Changing an antibody Fv against a Nocardia cupin protein

An aspartate stands out on a loop of the target, a cupin domain-containing protein from Nocardia, where the starting antibody meets it with a salt bridge and a hydrogen bond. The structures and binding effects described here are plausible, but they are computed, not measured.

Target sequence: MSDSSDTQDNEAGSPGPAPTGQGTRADFRIFTGEPVVDLMQIMDFPGYPEEVVNSIPPDEFARMAGGALTEVVFCQNDPDGYSLVKVSLAADVILPAHTHNVDCLYYVIAGRLHLGRRCLGPGAGFYVPRGARYGYRAGPDGVTVLEFRHATSFDIDVTDKRPSTWNDLREAARKHDGWPGFFETAGYRNTSIEPDH

Starting Fv: VH: EVQLVESGGGLVQPGGSLRLSCAASGFTTAQDYYHWVRQAPGKGLEWVARIQTYNGLTRYADSVKGRFTISADTSKNTAYLQMNSLRAEDTAVYYCAKSFFFLIARAFDVWGQGTLVTVSS VL: DIQMTQSPSSLSASVGDRVTITCRASQDSSRKDKDYLAWYQQKPGKAPKLLIYWASKLQSGVPSRFSGSGSGTDFTLTISSLQPEDFATYYCQQAGSDSTTFGQGTKVEIK

Co-folded model of the target and the binder:
């Protein structure tokens, strides 16, 4: 069944640009790679396991956090709508084992990640059903992943308490001195809508 | 240890302007949130505004929308509150507070000591 | 904005007393069954200090005599055995919505 809403170049009734930000399920909308809402408005993150937080000095936590950037680049204003999140991880960053309460579809758009013994580059992806535990490691040049959900509200529950995971992440942050300059270049900022010439 | 130091408070006439600064030291990330919270003399706490410094996304309390602007300079680890069209009811101690992204209970676990703004003719 | 109403506005108590302070939100702002409700202690001339987050989770370094409870729109801060250093003003804060709001405060005084 063809979708008549695939009419961006349609002469009859072609939709104009949608307003920026969140809209209704009925709104046609063009979006960029720039963040449109605060992640904390759509993601419930109860924090890391308390024993992990208590075992890591705050300065090391700051360095570890310097290598991850999460941006909501599209989100509908409907609980049954869609959201698109862009995650950028700096070199060697470990995303500890965690779960989500919704199904998640992932697509690599830059760099590489290691999912177990598999290495995924641009054009590869994976699916994680709700409740499934997973984690991965960014490659030596980092990784950028699109996270697509048929949900506009979801959680992250970090369940990884293994000292090896956290020590390896702390070591990556020490090796890279907290990835200075990462936020200036992360997230594939070359996505803004430009006027026609 | 993270510390926040506010500056720029003082006496200003109604309709005037003032710019507050909040300098951060210790571990911070660009994904953390800076907040301004004010307290009028003898009154309770009122949240004013927030910014996530990395992306410039802001939110304001209704009482200050259109008059106050929060901003940040990541190179200086400093947040600012530009206050325009000041009114007597804006008289308060202004606190800077942070909520850490990785401790996202949305609570403010680091506060500055505050800077006094007095709006009086 | 969500309005936060604390009760009582003030109370007098003695060292050793059990103190209970309530906080009511004008609407439920929980997300995924988490209540983004915090409690703060403020002493005169000082910045607020975080005591409780997620309605019931004790902040590191806060004495165990402090506890929080409640869900949805109704929340309670309890001090099980009041100590001399606990005489202060207490505020609740909701942060489940796009903006955050504080209650008007509860002053706890020595009787």
């Amino acid at each position: 069944m063809s979708d008549s809403s695939d009419t961006q170049d349609n002469e009859a009734g072609s939709p104009g640009p949608a307003p920026t930000g969140q809209g209704t399920r009925a709104d046609f909308r063009i979006f960029t790679g720039e963040p449109v809402v605060d992640l904390m408005q759509i993601m419930d993150f109860p924090g890391y396991p308390e024993e992990v937080v208590n075992s890591i000095p705050p300065d090391e936590f700051a360095r570890m956090a310097g290598g991850a950037l999460t941006e909501v680049v599209f989100c509908q204003n409907d609980p049954d709508g869609y959201s698109l999140v862009k995650v950028s991880l700096a070199a060697d960053v470990i995303l500890p084992a965690h779960t989500h309460n919704v199904d998640c579809l992932y697509y690599v758009i830059a760099g590489r990640l290691h999912l177990g013994r598999r290495c995924l580059g641009p054009g590869a992806g994976f699916y994680v059903p709700r409740g499934a535990r997973y984690g991965y490691r960014a490659g030596p040049d980092g990784v950028t992943v699109l996270e697509f959900r048929h949900a506009t509200s979801f959680d992250i529950d970090v369940t990884d308490k293994r000292p090896s995971t956290w020590n390896d992440l702390r070591e990556a942050a020490r090796k890279h001195d907290g990835w200075p300059g990462f936020f200036e270049t992360a997230g594939y900022r070359n996505t803004s809508i430009e006027p026609d010439h | 240890e993270v510390q926040l130091v506010e500056s720029g408070g003082g006496l200003v006439q109604p309709g005037g302007s003032l710019r507050l600064s909040c300098a951060a030291s210790g571990f911070t990330t660009a994904q953390d949130y800076y907040h301004w919270v004010r307290q009028a003399p003898g009154k309770g706490l009122e949240w004013v505004a927030r910014i996530q410094t990395y992306n410039g996304l802001t939110r304001y309390a209704d009482s200050v929308k259109g008059r106050f602007t929060i901003s940040a300079d990541t190179s200086k680890n400093t947040a600012y509150l530009q206050m325009n069209s000041l009114r007597a009811e804006d008289t308060a101690v202004y606190y800077c507070a942070k909520s850490f992204f990785f401790l996202i209970a949305r609570a403010f676990d680091v506060w500055g000591q505050g800077t006094l703004v007095t709006v009086s003719s | 904005d969500i309005q936060m109403t604390q009760s009582p506005s003030s109370l007098s108590a003695s060292v050793g007393d059990r103190v209970t302070i309530t906080c009511r939100a004008s609407q439920d702002s929980s997300r995924k069954d988490k209540d983004y409700l915090a409690w703060y202690q403020q002493k005169p001339g000082k910045a607020p200090k975080l005591l409780i987050y997620w309605a019931s989770k004790l902040q590191s370094g806060v004495p165990s005599r402090f506890s929080g409870s409640g869900s949805g729109t109704d929340f309670t801060l309890t001090i099980s055995s009041l100590q001399p250093e606990d005489f202060a003003t207490y505020y609740c804060q909701q942060a489940g919505s796009d903006s955050t709001t504080f209650g008007q405060g509860t002053k706890v005084e020595i009787k």

H: and L: mark the binder's heavy and light chains, each numbered sequentially; target residues have no prefix. Each design modifies the parent sequence, the best so far.

The first design changes H:tyrosine 33 to leucine, H:phenylalanine 102 to tyrosine and L:serine 97 to arginine. H:Tyr33 hydrogen-bonds to that aspartate, Asp38, and touches Met40; H:Phe102 grazes Phe45 and Tyr48; L:Ser97 has no stable contact. The design scores below the parent. None of the replacements engages the target, so losing the tyrosine's contacts is a likely cost.

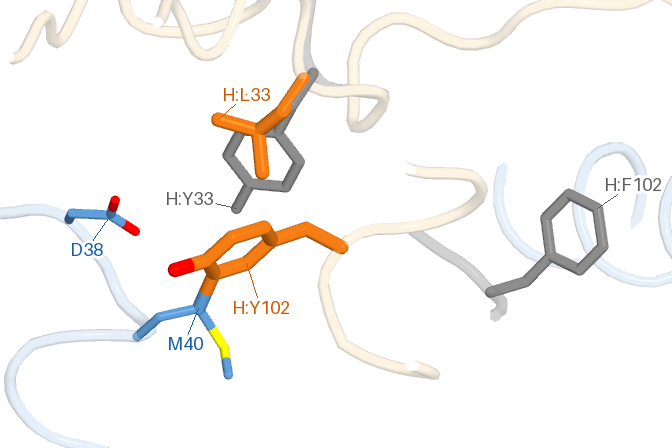
H:phenylalanine 102 to tyrosine and H:tyrosine 33 to leucine, old binder overlaid on the new pose, with old side chains gray, new ones orange, and target Asp38 and Met40 blue. Throughout, dashed lines are the polar contacts of just the one model drawn; the discussion ignores those that don't recur across predictions.

Next come H:threonine 29 to alanine, H:glutamine 31 to aspartate and L:arginine 31 to lysine. H:Gln31 bonds to the Ala68 backbone and touches Leu69 and Phe183, while H:Thr29 brushes Ala62 and L:Arg31 brushes Asp44. This comes out far behind in the prediction. No reliable pose emerges, though a carboxylate may suit those hydrophobic neighbors poorly.

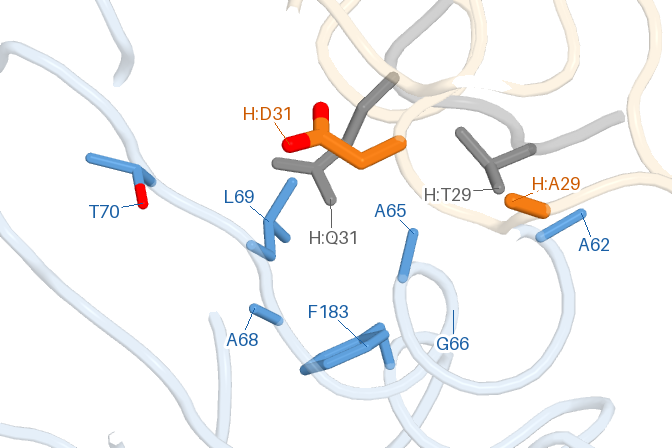
H:glutamine 31 to aspartate and H:threonine 29 to alanine, with Ala62, Ala68, Leu69 and Phe183.

Another design changes H:threonine 28 to proline, H:tyrosine 54 to serine and H:phenylalanine 102 to isoleucine. Only H:Tyr54 is firmly engaged, touching Leu69 and Phe183 and bonding to Glu71 and Arg189. The modelled interaction gets weaker. In a shifted pose, H:Pro28 reaches the Ala62 helix, but H:Ser54 keeps only Leu69, probably being too short for the polar partners.

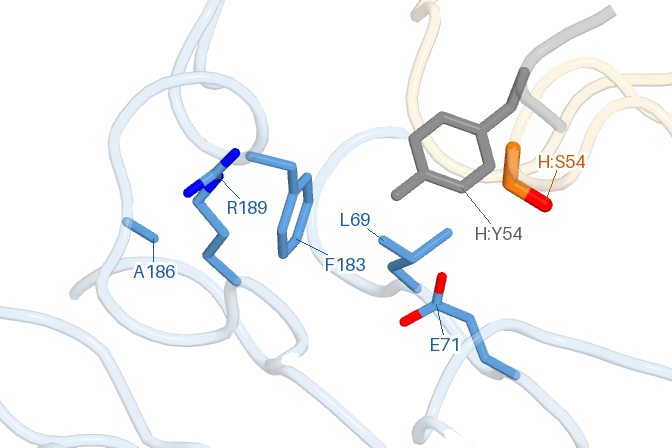
H:tyrosine 54 to serine, with Leu69, Glu71, Phe183 and Arg189.

Changing H:phenylalanine 27 to leucine and H:tyrosine 33 to methionine replaces rings resting on Ala62 and on Asp38 and Met40, respectively. The pair underperforms in silico. H:Leu27 adds Arg63, while H:Met33 keeps Met40 but loses Asp38, suggesting that the tyrosine's hydroxyl matters.

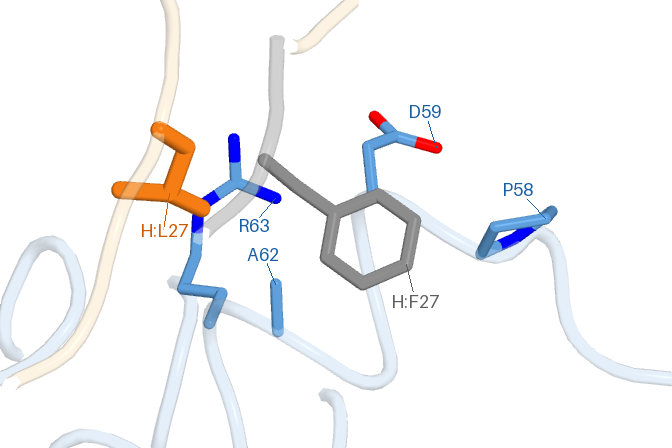
H:phenylalanine 27 to leucine, with Ala62 and Arg63.

H:leucine 57 to phenylalanine comes with L:aspartate 98 to asparagine. H:Leu57 lies against Val37 and Asp38; L:Asp98 skims Gln41. The prediction is about level, and the parent stays. The ring spreads onto Pro35 and Val36, but H:Arg50 loses its Asp38 salt bridge, perhaps cancelling the gain.

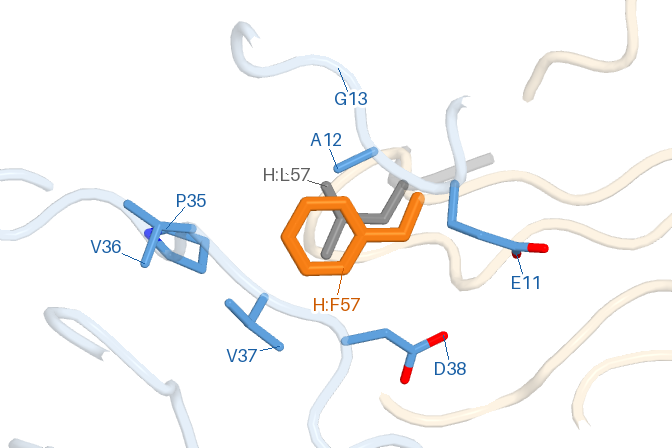
H:leucine 57 to phenylalanine, with Pro35 through Asp38.

The next design changes H:asparagine 55 to tyrosine and H:arginine 106 to valine, where the old residues touch Pro35 and Met40, respectively. It scores below the parent. H:Tyr55 bonds to Glu71, but H:Tyr54 stops packing there and H:Val106 leaves the target, losses that may outweigh the new bond.

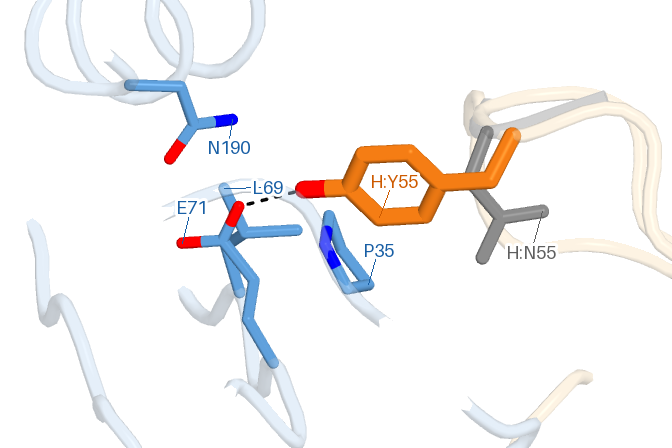
H:asparagine 55 to tyrosine, with Pro35 and Glu71.

H:threonine 29 to arginine, H:phenylalanine 102 to leucine and H:isoleucine 104 to leucine follow. H:Thr29 grazes the Ala62 helix, H:Phe102 grazes Phe45 and Tyr48, and H:Ile104 has no lasting partner. The design underperforms badly in silico. Without a dependable pose, contacts cannot explain why.

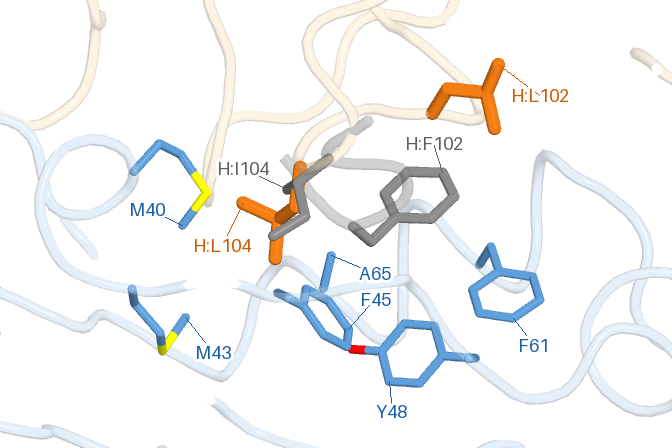
H:phenylalanine 102 to leucine and H:isoleucine 104 to leucine, overlaid on the parent's pose, with Phe45, Tyr48 and Phe61.

Another combination is H:phenylalanine 101 to leucine, H:isoleucine 104 to methionine and L:tyrosine 36 to glycine. H:Phe101 touches Leu39 and Met40, H:Ile104 is unengaged, and L:Tyr36 bonds to Asp44. It scores about the same and is not kept. H:Leu101 preserves the packing and H:Met104 reaches Pro58, possibly offsetting the lost Asp44 bond.

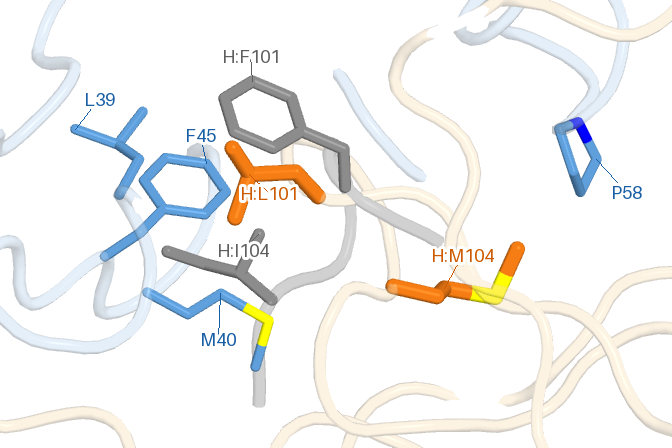
H:phenylalanine 101 to leucine and H:isoleucine 104 to methionine, with Leu39, Met40 and Pro58.

Now consider H:alanine 30 to glycine, H:tyrosine 33 to proline and H:arginine 50 to aspartate. H:Ala30 touches Phe183, and the others hold Asp38. The design falls far behind in the prediction. Its pose is uncertain, but removing Asp38's bonding partners and placing a like charge nearby is a plausible cause.

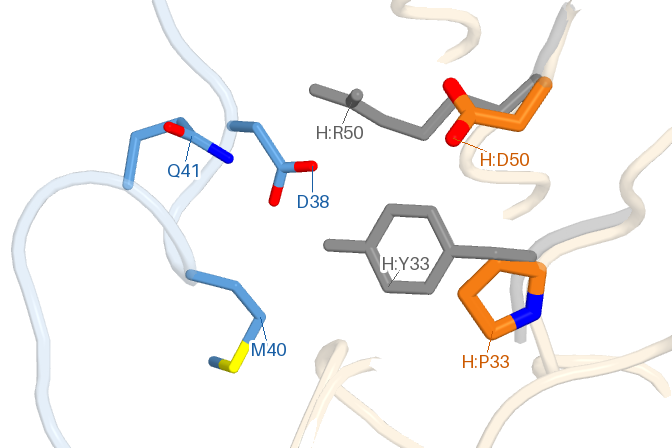
H:tyrosine 33 to proline and H:arginine 50 to aspartate, overlaid on the parent's pose, with Asp38 and Met40.

H:leucine 57 to phenylalanine returns, with L:lysine 57 to arginine. The leucine touches Val37 and Asp38; the lysine pairs with Glu50. This comes out ahead in the prediction and becomes the parent sequence. The pose shifts, H:Phe57 covers Pro35 through Asp38, and L:Arg57 trades the salt bridge for a bond to the Tyr48 backbone. Since the ring appeared earlier without net gain, the arginine or the combination may be responsible.

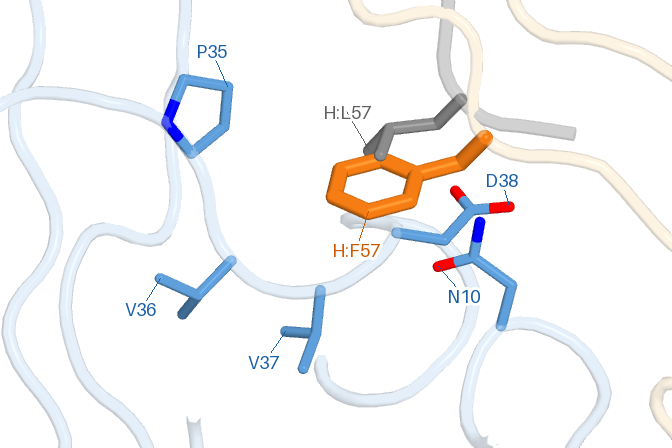
H:leucine 57 to phenylalanine, with Asn10 and Pro35 through Asp38.

On this parent come H:alanine 105 to aspartate and L:arginine 31 to tyrosine. H:Ala105 brushes Phe45, while L:Arg31 now pairs with Asp44 and bonds to the Met40 and Gln41 backbones. The modelled interaction gets much weaker. L:Tyr31 merely grazes Asp44, and H:Asp105 still brushes Phe45. Removing positive charge and adding negative charge near this acidic loop could both hurt.

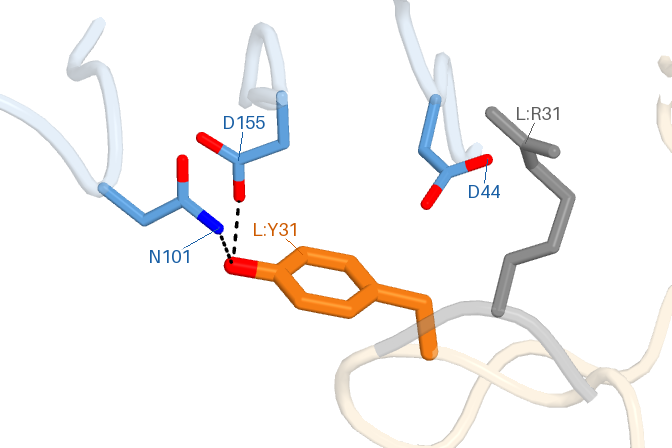
L:arginine 31 to tyrosine, old binder overlaid on the new pose, with Asp44, Asn101 and Asp155.

The next design changes H:glutamine 52 to asparagine, H:tyrosine 54 to histidine and H:asparagine 55 to serine. H:Gln52 skims Asp38, H:Tyr54 touches Leu69, Glu71 and Phe183 and bonds to Arg189, and H:Asn55 meets Pro35. It outperforms the parent in silico, and all three changes carry forward. H:Asn52 bonds to Asp38, H:His54 bonds to Glu71 and Arg189, and H:Ser55 keeps Pro35. The added hydrogen bonds probably help, though no change is isolated.

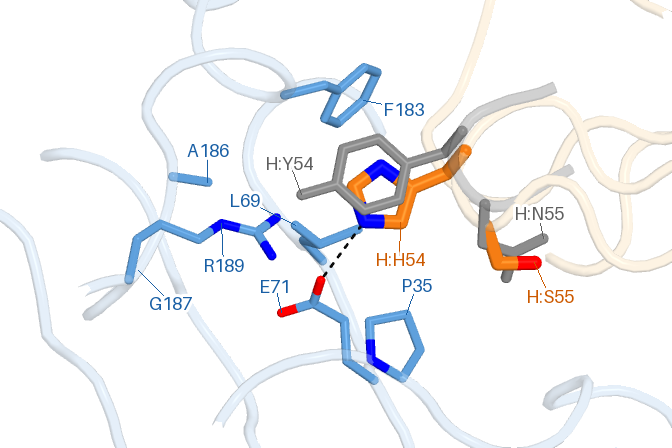
H:tyrosine 54 to histidine and H:asparagine 55 to serine, with Pro35, Leu69, Glu71 and Arg189.

H:alanine 30 to proline joins H:threonine 58 to serine and L:arginine 31 to lysine. H:Ala30 touches Leu69 and Phe183, H:Thr58 grazes Asp6, and L:Arg31 holds Gln41 and Asp44. The prediction barely moves, so the parent stays. In a shifted pose, H:Pro30 adds Gly66 and H:Phe100 gains packing, perhaps balancing the polar bonds that L:Lys31 lacks.

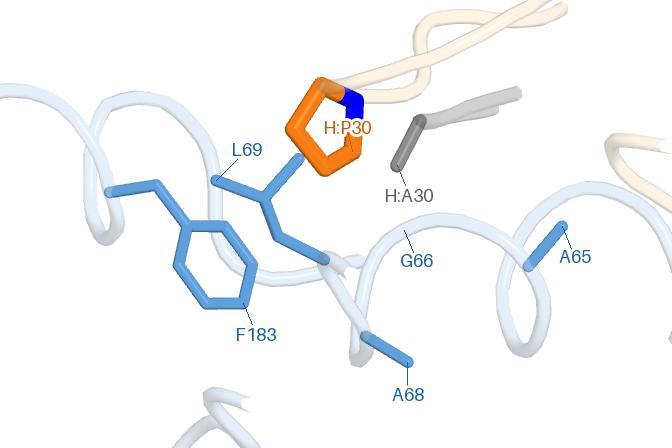
H:alanine 30 to proline, with Gly66, Leu69 and Phe183.

Next are H:histidine 54 to glutamate and H:phenylalanine 102 to leucine. H:His54 bonds to Glu71 and Arg189; H:Phe102 now rests against Leu39, Met43 and Phe45. The design scores far below its parent. The pose shifts, H:Glu54 pairs with Arg189 but sits close to Glu71, and H:Leu102 disengages. Charge repulsion and lost packing may both contribute.

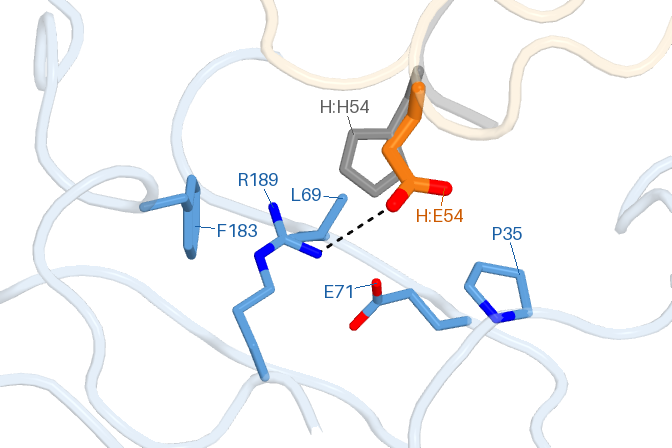
H:histidine 54 to glutamate, with Leu69, Glu71 and Arg189.

A single change, H:phenylalanine 100 to tyrosine, alters a residue with no stable contact in this parent. It performs about equally in silico and is not kept. The tyrosine also finds no partner, so its hydroxyl apparently adds little.

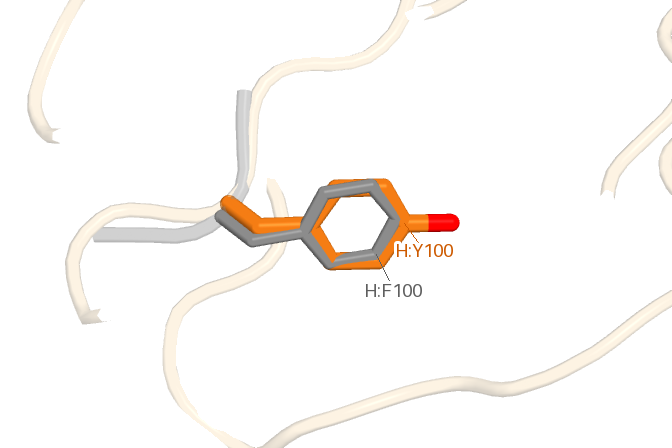
H:phenylalanine 100 to tyrosine, with no target residue near enough to draw.

H:threonine 29 to valine accompanies H:arginine 106 to histidine. H:Thr29 touches Ala62; H:Arg106 now pairs with Asp44 and bonds to the Met40 and Met43 backbones. The modelled interaction weakens. The pose shifts, H:Val29 meets Gly66, and H:His106 retains only Met40 packing. Shorter and mostly neutral, histidine probably cannot replace arginine's polar bonds.

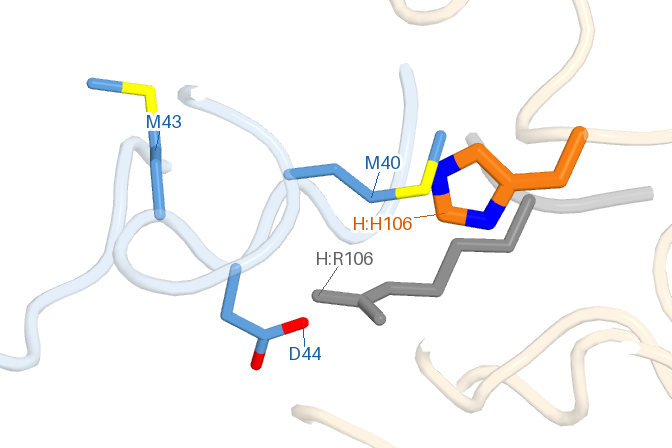
H:arginine 106 to histidine, with Met40, Met43 and Asp44.

Another single change, L:lysine 32 to histidine, alters a residue resting on Ser153. It scores above the parent and is kept. As the pose shifts, L:His32 hydrogen-bonds to Asp44, Asn101 and Ser153 and lies against Phe154 and Asp155, while H:Phe100 reaches Pro58 and Ala62. A compact ring that both donates and accepts hydrogen bonds seems to suit this polar patch.

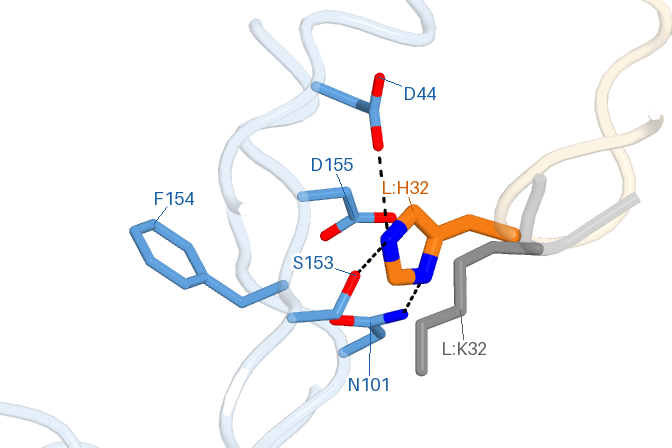
L:lysine 32 to histidine, with Asp44, Asn101 and Ser153 through Asp155.

This design is the overall best, far ahead of the start in the prediction and with a confidently modelled interface. It carries H:Asn52, H:His54, H:Ser55, H:Phe57, L:His32 and L:Arg57.

Final Fv: VH: EVQLVESGGGLVQPGGSLRLSCAASGFTTAQDYYHWVRQAPGKGLEWVARINTHSGFTRYADSVKGRFTISADTSKNTAYLQMNSLRAEDTAVYYCAKSFFFLIARAFDVWGQGTLVTVSS VL: DIQMTQSPSSLSASVGDRVTITCRASQDSSRHDKDYLAWYQQKPGKAPKLLIYWASRLQSGVPSRFSGSGSGTDFTLTISSLQPEDFATYYCQQAGSDSTTFGQGTKVEIK

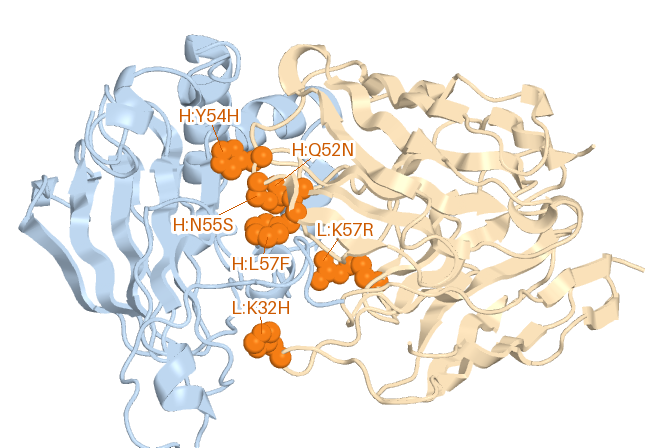
The final complex, target pale blue and binder pale orange, with side chains that differ from the start as orange spheres.

The predictions favor a binder that surrounds the target's loop aspartates with hydrogen-bond donors and positive charge: H:Tyr33 and H:Arg50 at Asp38, and H:Arg106, L:Arg31 and L:His32 at Asp44. They also favor a hydrogen-bonding ring at H:54 beside Leu69 and Glu71, and a long donor at L:57 reaching the Tyr48 backbone. Aromatic packing completes the interface, with H:Phe57 along Pro35 to Asp38, and H:Phe100 and H:Phe101 around Phe61. Only the gain from L:His32 is isolated; the other preferences are inferred from combinations and modelled contacts.

On that evidence, avoid acidic side chains at H:31, H:50, H:54 and H:105, and replacements that strip polar bonds from Asp38 or Asp44 without compensation. Be cautious with H:Thr29 and H:Phe102 too: they look marginal at the start, yet every design that changes either comes out behind in the prediction.